# Designing a minibinder against a SiaC family protein

The target is a SiaC family regulatory phosphoprotein domain-containing protein from Cytophagales.

Target sequence: MKNLFQAPGSYTPYVSLDQNGKFEIKGESNMEYPQQFFEPIFDWLEKFIAESKLPIQFDVKMRYYNTGTSRTLFEIFSLLEKSDSPVAVNWYASTRDTDMIDDGDGFQEDFPSLNFNVIIQREVAYE

Starting binder: GMKKYYIIRKNPDGTVELIKVKDLEDFFKWVEENLDYEDPDVFFLSSKNADAVKEIAEKLLEKKQ

Predicted complex (target, then binder):
């Protein structure tokens, strides 16, 4: 399978899904209807989980996202739980972004079977 | 497994400190007391997995050319 790459847009995040199991989403997601953007990402991830035994590391570095994207992230983490290989999720938040910290803590609690790590630092690289 | 909470600090000399704290409230207290510092390379980590701590600390030691 080929790597999936989505350059960042005005309302859409950077996405990088590498066949070596290293995944990243970063920036901002403010789409009213996120399904079209995320559908190929779900398709790619389903294929990866079905065909690969490589460990997954998913880095999440979001400056902002709306409710529709929050629901999508929940669904992505739910999909990753189905992997037979180890899955690590690294959730990054700025020390000044209490909402993003709270969201990371909430997802960590929601997915106790994932190796979900909340990483808080002064400056997060969203670029 | 139980969550463990760490402060990972990369010192200006390139060494890495690992400081265990008991919860997120302790982390915020530490941040208030120490972020008046000029040391920007501080990470808080909440994890149930010791390997994640090692992996993140190793990334902090990685040098960019």
């Amino acid at each position: 399978m080929k790597n999936l790459f989505q350059a960042p847009g005005s309302y859409t995040p950077y996405v990088s899904l590498d066949q070596n199991g290293k995944f990243e989403i970063k920036g901002e997601s403010n789409m009213e209807y996120p399904q079209q953007f995320f559908e190929p990402i779900f398709d790619w991830l389903e294929k990866f989980i079905a065909e690969s035994k490589l460990p997954i590391q998913f880095d999440v570095k979001m400056r902002y996202y709306n409710t529709g994207t929050s629901r999508t992230l929940f669904e992505i983490f739910s999909l990753l739980e189905k992997s037979d290989s180890p899955v690590a999720v690294n959730w990054y938040a700025s020390t000044r972004d209490t909402d993003m910290i709270d969201d990371g803590d909430g997802f960590q609690e929601d997915f106790p079977s994932l190796n979900f790590n909340v990483i808080i630092q002064r400056e997060v690289a969203y670029e | 497994g139980m969550k463990k909470y760490y402060i990972i600090r990369k010192n200006p000399d390139g060494t890495v400190e690992l400081i265990k704290v008991k919860d997120l409230e302790d982390f915020f207290k530490w941040v208030e007391e120490n972020l008046d510092y000029e040391d920007p390379d501080v990470f808080f980590l909440s994890s149930k997995n010791a390997d994640a701590v090692k992996e993140i600390a190793e990334k902090l030691l990685e040098k960019k050319q």

Every structure and binding effect described here is a computational prediction, not a measurement.

## The binder's third strand and its surroundings

The first variant is Lys48Asn/Lys59Phe/Lys64Tyr. Binder Lys48, in a loop, grazes target Pro112. In helix 2, Lys59 grazes target Gln57 and Lys64 has no steady partner. The predicted verdict is that binding worsens, so the starting design remains the template, the best design so far. The variant has no reliable pose, and no swap can be singled out.

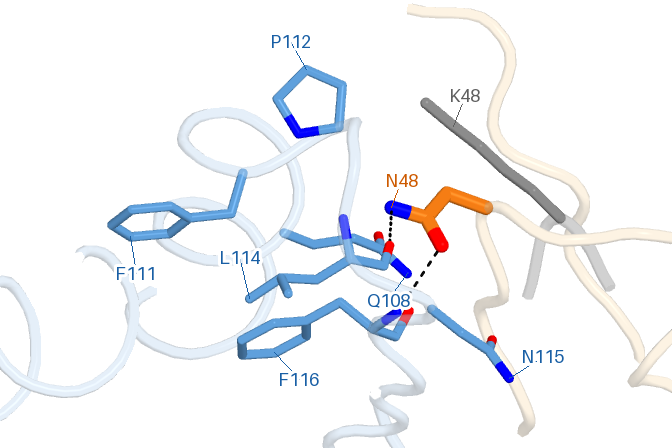
Lys48Asn near target Pro112, Leu114 and Phe116, with the old side chain gray, the new one orange and target residues blue. Only one of the repeated predictions is pictured each time, with dashes for its possible hydrogen bonds; the text counts only contacts that most of the models share.

Phe44Leu alters strand 3, where binder Phe44 pairs its backbone with target Ile120 and packs against it. The swap is likely neutral for binding, and the template stays. Leucine keeps both interactions, suggesting that an aromatic ring is unnecessary. Elsewhere, binder Lys63 gains a salt bridge to target Asp59, while binder Asn49 leaves target Asn115.

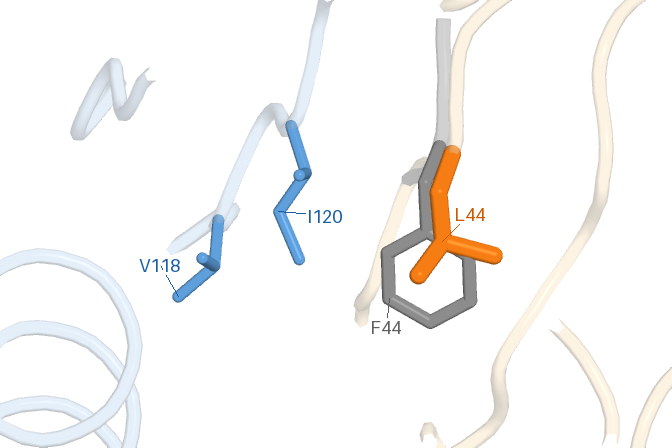
Phe44Leu with target Val118 and Ile120.

Lys59Ser shortens the binder side chain that brushes target Gln57. There is reason to expect neither stronger nor weaker binding, and the swap is not kept. Serine makes no steady contact, so the lysine probably contributes little.

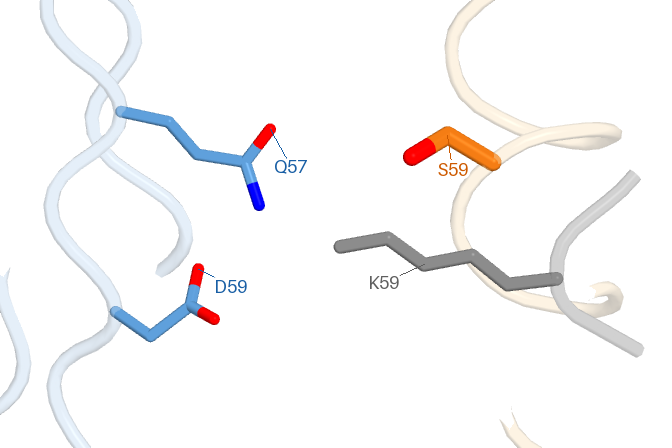
Lys59Ser with target Gln57 and Asp59.

Leu45Gln replaces a strand 3 residue that rests on target Asn117. With this swap the modelled complex weakens, and the template stays. No dependable pose emerges. Leucine may supply a nonpolar surface beside the paired strands that glutamine cannot, even though its partner is polar.

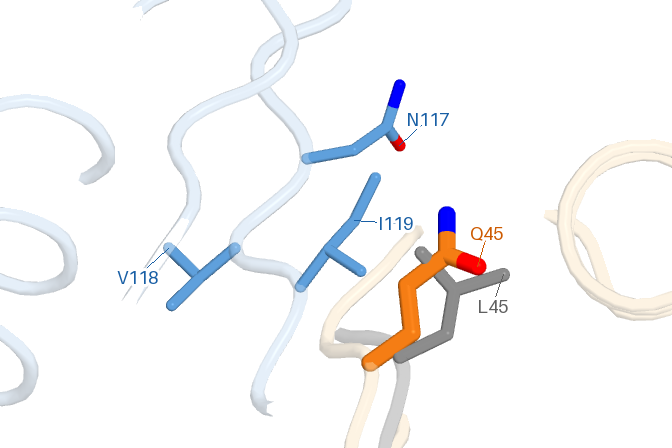
Leu45Gln with target Asn117, Val118 and Ile119.

Lys3Glu/Leu45Lys/Ile56Leu changes Leu45 again, along with binder Ile56, which packs on target Ile119 from helix 2. Binder Lys3, in a loop, forms salt bridges with target Asp105 and Glu109 and hydrogen-bonds to Gln108. The predicted call is that binding is far down, and the variant is dropped. Its pose is uncertain. Glutamate facing an acidic helix and a charge at position 45 are both plausible causes.

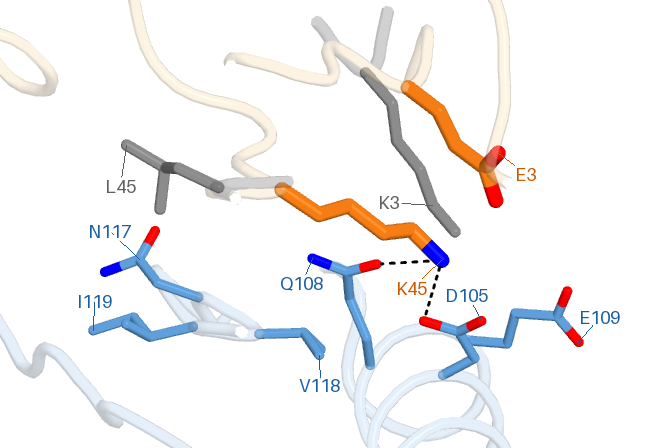
Leu45Lys and Lys3Glu with target Asn117, Asp105, Gln108 and Glu109.

Phe28Ile/Phe44Leu/Glu55Asn involves binder Phe28, in helix 1 against target Ile101, Phe44 against target Ile120, and Glu55, in helix 2 just reaching target Gln57. Predicted binding worsens, leaving the template unchanged. The variant has no clear placement. Since Phe44Leu is tolerated alone, suspicion falls on the other swaps or on the combination.

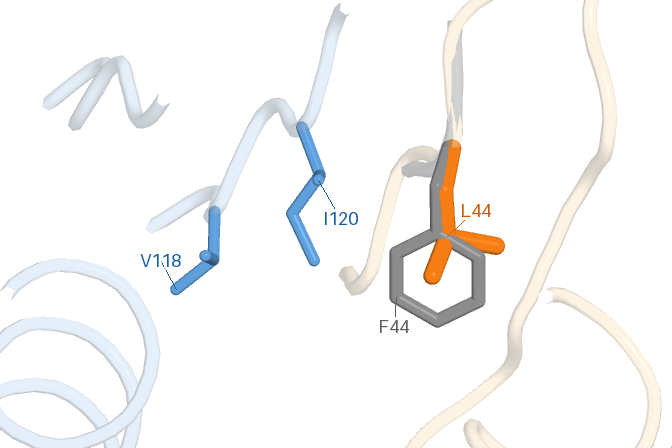
Phe44Leu with target Val118 and Ile120.

## The loops flanking the paired strands

In Pro40Arg/Ser47Thr/Ile56Leu, the binder's loop residue Pro40 skims target Arg122, its strand residue Ser47 hydrogen-bonds to target Asn117, and its Ile56 lies on target Ile119. The set is likely to be highly beneficial for binding, and it becomes the template.

Thr47 keeps the hydrogen bond, Leu56 packs on target Asn117, and Arg40 only grazes target Gln121. Binder Asp39 now forms a salt bridge with target Arg122, though it also nears the like-charged Glu123, and binder Lys3 loses target Asp105. Threonine's preference for strands may help, as may a loop freed from proline, but the credit cannot be divided.

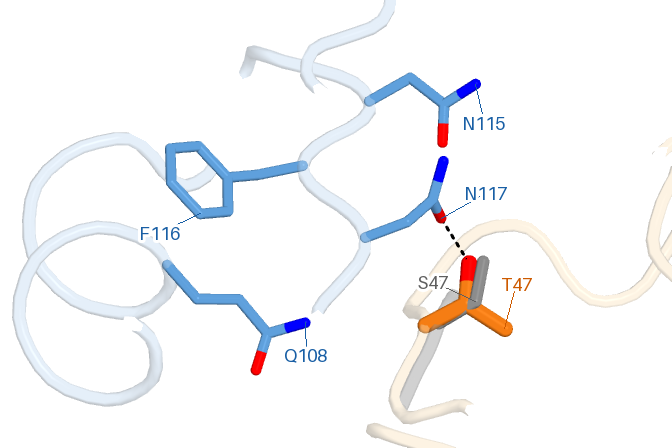
Ser47Thr with target Asn115, Phe116 and Asn117.

Lys3Ser/Asp39Val/Lys64Leu removes charges from the binder. Lys3 engages target Gln108 and Glu109, Asp39 lies against target Arg122 and Glu123, and Lys64 has no steady partner. There is reason to expect much weaker binding, so the template stands. No trustworthy pose is found, perhaps because the salt bridges from Lys3 and Asp39 are removed together.

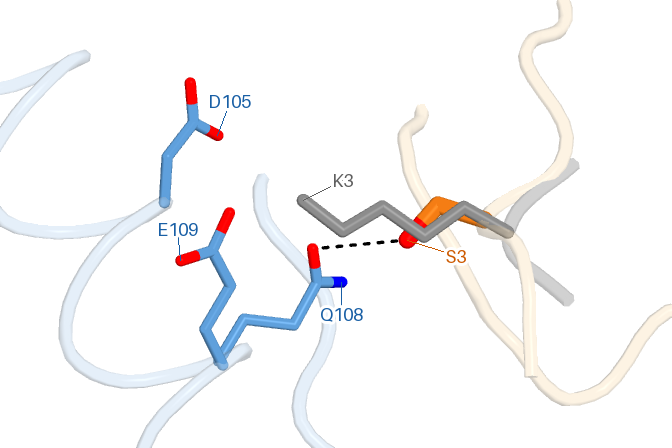
Lys3Ser with target Asp105, Gln108 and Glu109.

Arg40Pro/Ser46Ala/Lys64Tyr changes binder Arg40, near target Gln121, and the unpartnered Lys64. It also changes Ser46 in strand 3, which pairs with target Val118 and hydrogen-bonds to target Gln108 through both backbone and side chain. The modelled complex weakens greatly, and the swaps are discarded.

Ala46 keeps the backbone bonds but lacks the hydroxyl. Pro40 makes no steady contact, and binder Asp39 loses target Arg122. Tyr64 packs on target Gln121 and binder Lys3 regains target Asp105, but these gains apparently do not compensate for the missing hydroxyl, the altered loop or both.

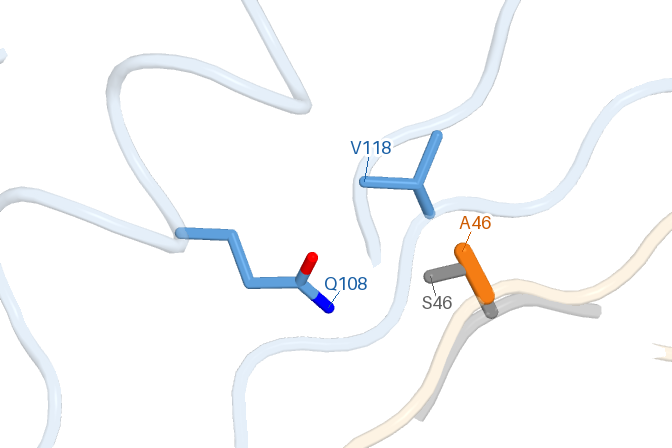
Ser46Ala with target Gln108 and Val118.

Asp39Leu/Asn49Arg/Leu56Lys replaces the binder residues that touch target Arg122, Asn115 and Asn117, respectively. The predicted call is that binding falls steeply, and the template stays. Without a reliable pose the cause is open, though losing the acid at 39 and putting a charge into the packing at 56 could each be costly.

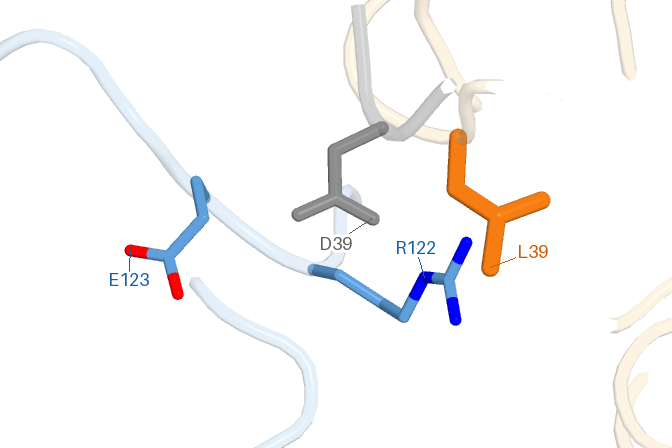
Asp39Leu with target Arg122 and Glu123.

In Asp41Asn/Lys48Asn/Leu60Ile, the binder's loop residue Asp41 has no steady contact, its Lys48 skims target Gln108, Glu109 and Pro112, and its Leu60 packs from helix 2 on target Tyr92 and Ile119. The predicted verdict is improved binding, and this becomes the template.

Asn48 hydrogen-bonds to the backbone of target Leu114 and Phe116 and packs on Phe116. Asn41 stays unengaged, Ile60 retains only target Ile119, and binder Phe43 leaves target Gln121. A short amide suits exposed backbone, making Asn48 an attractive explanation. It is not tested alone, however, and it also appears in the first variant, so context probably matters.

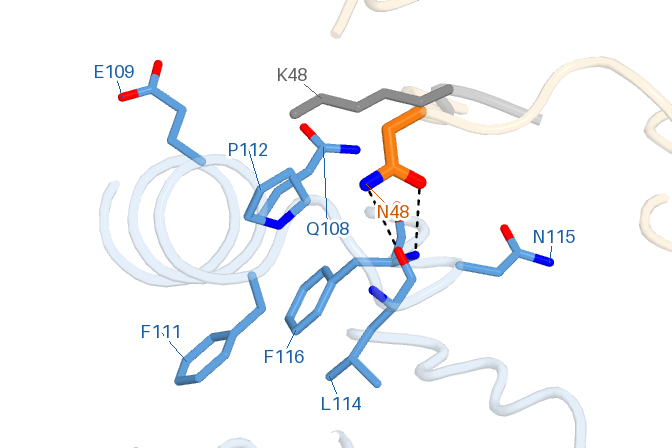
Lys48Asn with target Leu114, Asn115 and Phe116.

## The binder's sheet

Phe44Met revisits the binder position paired with target Ile120. The swap is likely beneficial for binding and is carried forward. Methionine keeps the backbone pairing and packing. Binder Phe27 gains target Thr95 and binder Tyr37 gains target Arg122, while binder Leu24 leaves Ile120 and binder Asp39 loses its salt bridge. As leucine was neutral on an earlier template, methionine's flexible, unbranched chain may be what lets the surfaces settle differently.

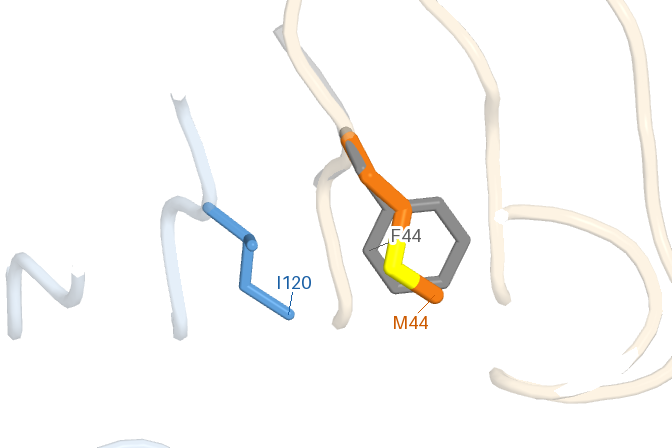
Phe44Met with target Ile120.

Lys4Phe changes a residue in binder strand 1 with no steady target contact. There is reason to expect stronger binding, and the variant becomes the template. Phe4 makes no steady contact either, and hydrogen bonds from binder Lys3 to target Gln108 and binder Tyr37 to target Arg122 disappear. The contacts do not explain the gain; an effect on the binder's own fold is possible.

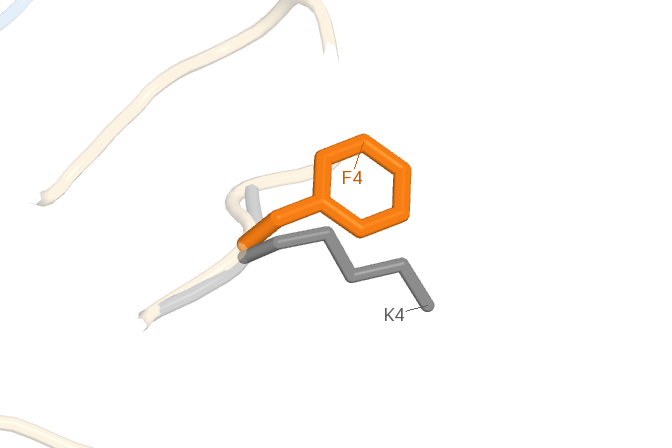
Lys4Phe, with no target residue close enough to be drawn.

## The target's acidic helix and nearby loops

Lys3His/Ser46His/Asn48Tyr puts rings at the binder positions that meet target Asp105 and Glu109 (Lys3), Gln108 and Val118 (Ser46), and the Leu114 and Phe116 backbone (Asn48). With these swaps the modelled complex weakens sharply, and the template stays.

His46 keeps the backbone bonds and hydrogen-bonds to target Asp105 and Gln108. But His3 has no steady contact, and Tyr48 packs on target Gln108 instead of bonding to the backbone. Those losses probably outweigh anything His46 offers.

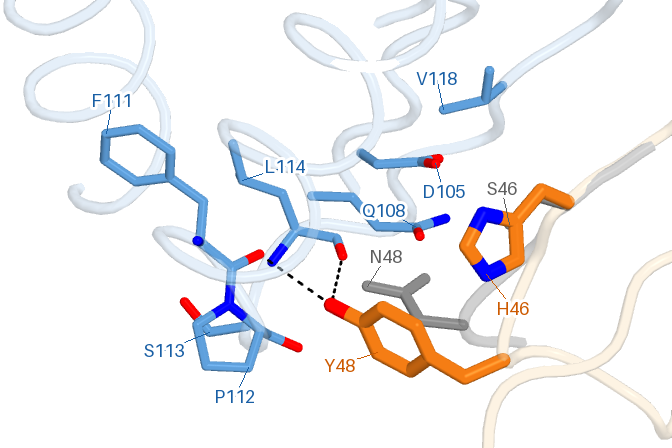
Ser46His and Asn48Tyr with target Asp105, Gln108, Leu114 and Val118.

Asn48Phe alone replaces the binder amide that bonds to target Leu114 and Phe116. The predicted call is that binding is far down, and the swap is rejected. No convincing pose remains. Phenylalanine cannot make those side-chain hydrogen bonds and may be too bulky, which also fits the tyrosine variant.

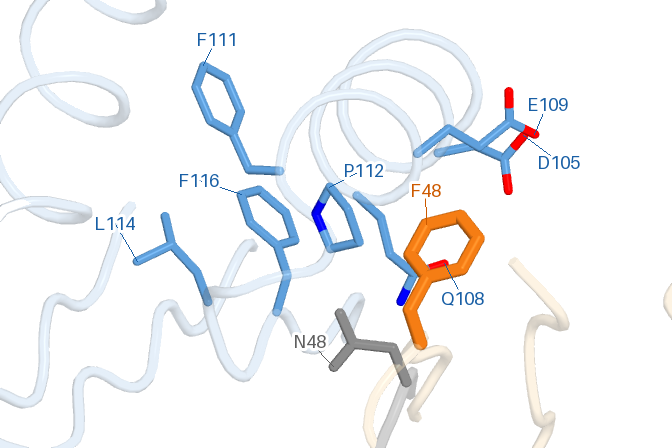
Asn48Phe with target Pro112, Leu114 and Phe116.

Asp39Val alone replaces the binder residue that now hydrogen-bonds to the backbone of target Arg122 and Glu123 and packs on Arg122. The predicted verdict is much worse binding, so the template is retained.

Val39 hardly reaches Arg122, binder Tyr37 loses that residue, and binder Phe28 leaves target Thr95. Binder Lys3 and Phe43 regain contacts with target Gln108 and Gln121, respectively. Aspartate probably secures this loop through polar interactions, consistent with the earlier variants carrying valine or leucine here.

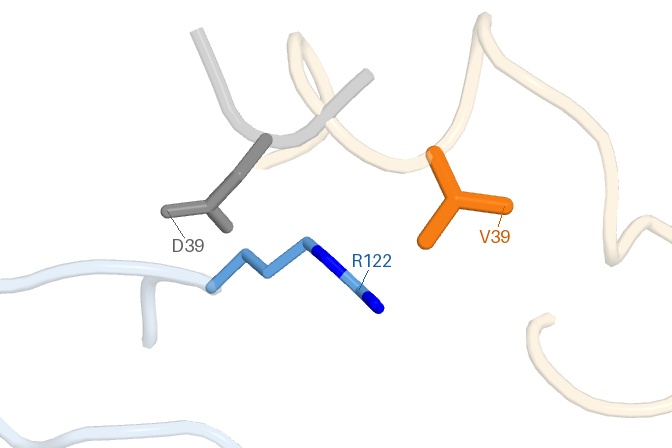
Asp39Val with target Arg122.

## What this target wants from a binder

The best design carries Lys4Phe/Pro40Arg/Asp41Asn/Phe44Met/Ser47Thr/Lys48Asn/Ile56Leu/Leu60Ile. It is predicted to bind far better than the start, with a confidently modelled interface.

Final binder: GMKFYYIIRKNPDGTVELIKVKDLEDFFKWVEENLDYEDRNVFMLSTNNADAVKELAEKILEKKQ

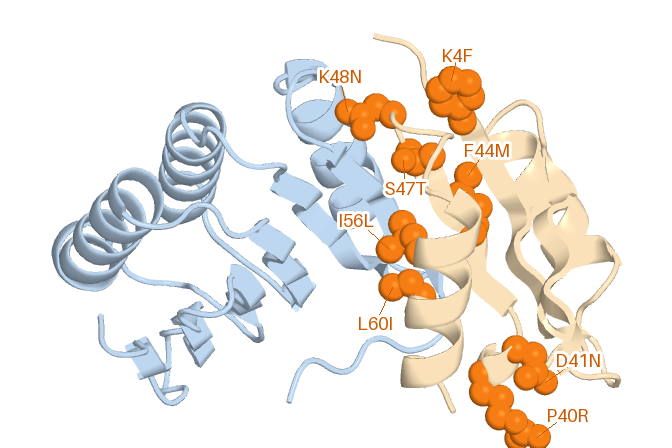
The final complex, with the target pale blue, the binder pale orange and side chains that differ from the start as orange spheres.

The predictions favor a binder strand paired with target Val118 and Ile120. Along it, they favor flexible, nonpolar methionine at 44, leucine at 45, a small hydroxyl at 46 for target Gln108, and threonine at 47 for target Asn117. Nonpolar Leu56 and Ile60 cover target Asn117 and Ile119, while binder Phe27 and Phe28 meet target Thr95.

Around this core they favor polar anchors: Asp39 for the target's Arg122 and Glu123 backbone, Asn48 for its Leu114 and Phe116 backbone, and a positive charge at 3 for its Asp105 and Glu109. Phenylalanine at 4 is also favored, without a direct contact.

They argue most clearly against an aromatic ring at 48, a nonpolar side chain at 39 and a polar one at 45, each supported by a single swap. Replacing Lys3 or Ser46, restoring Pro40 or putting a charge at 56 also looks unfavorable, though that evidence comes only from combined swaps.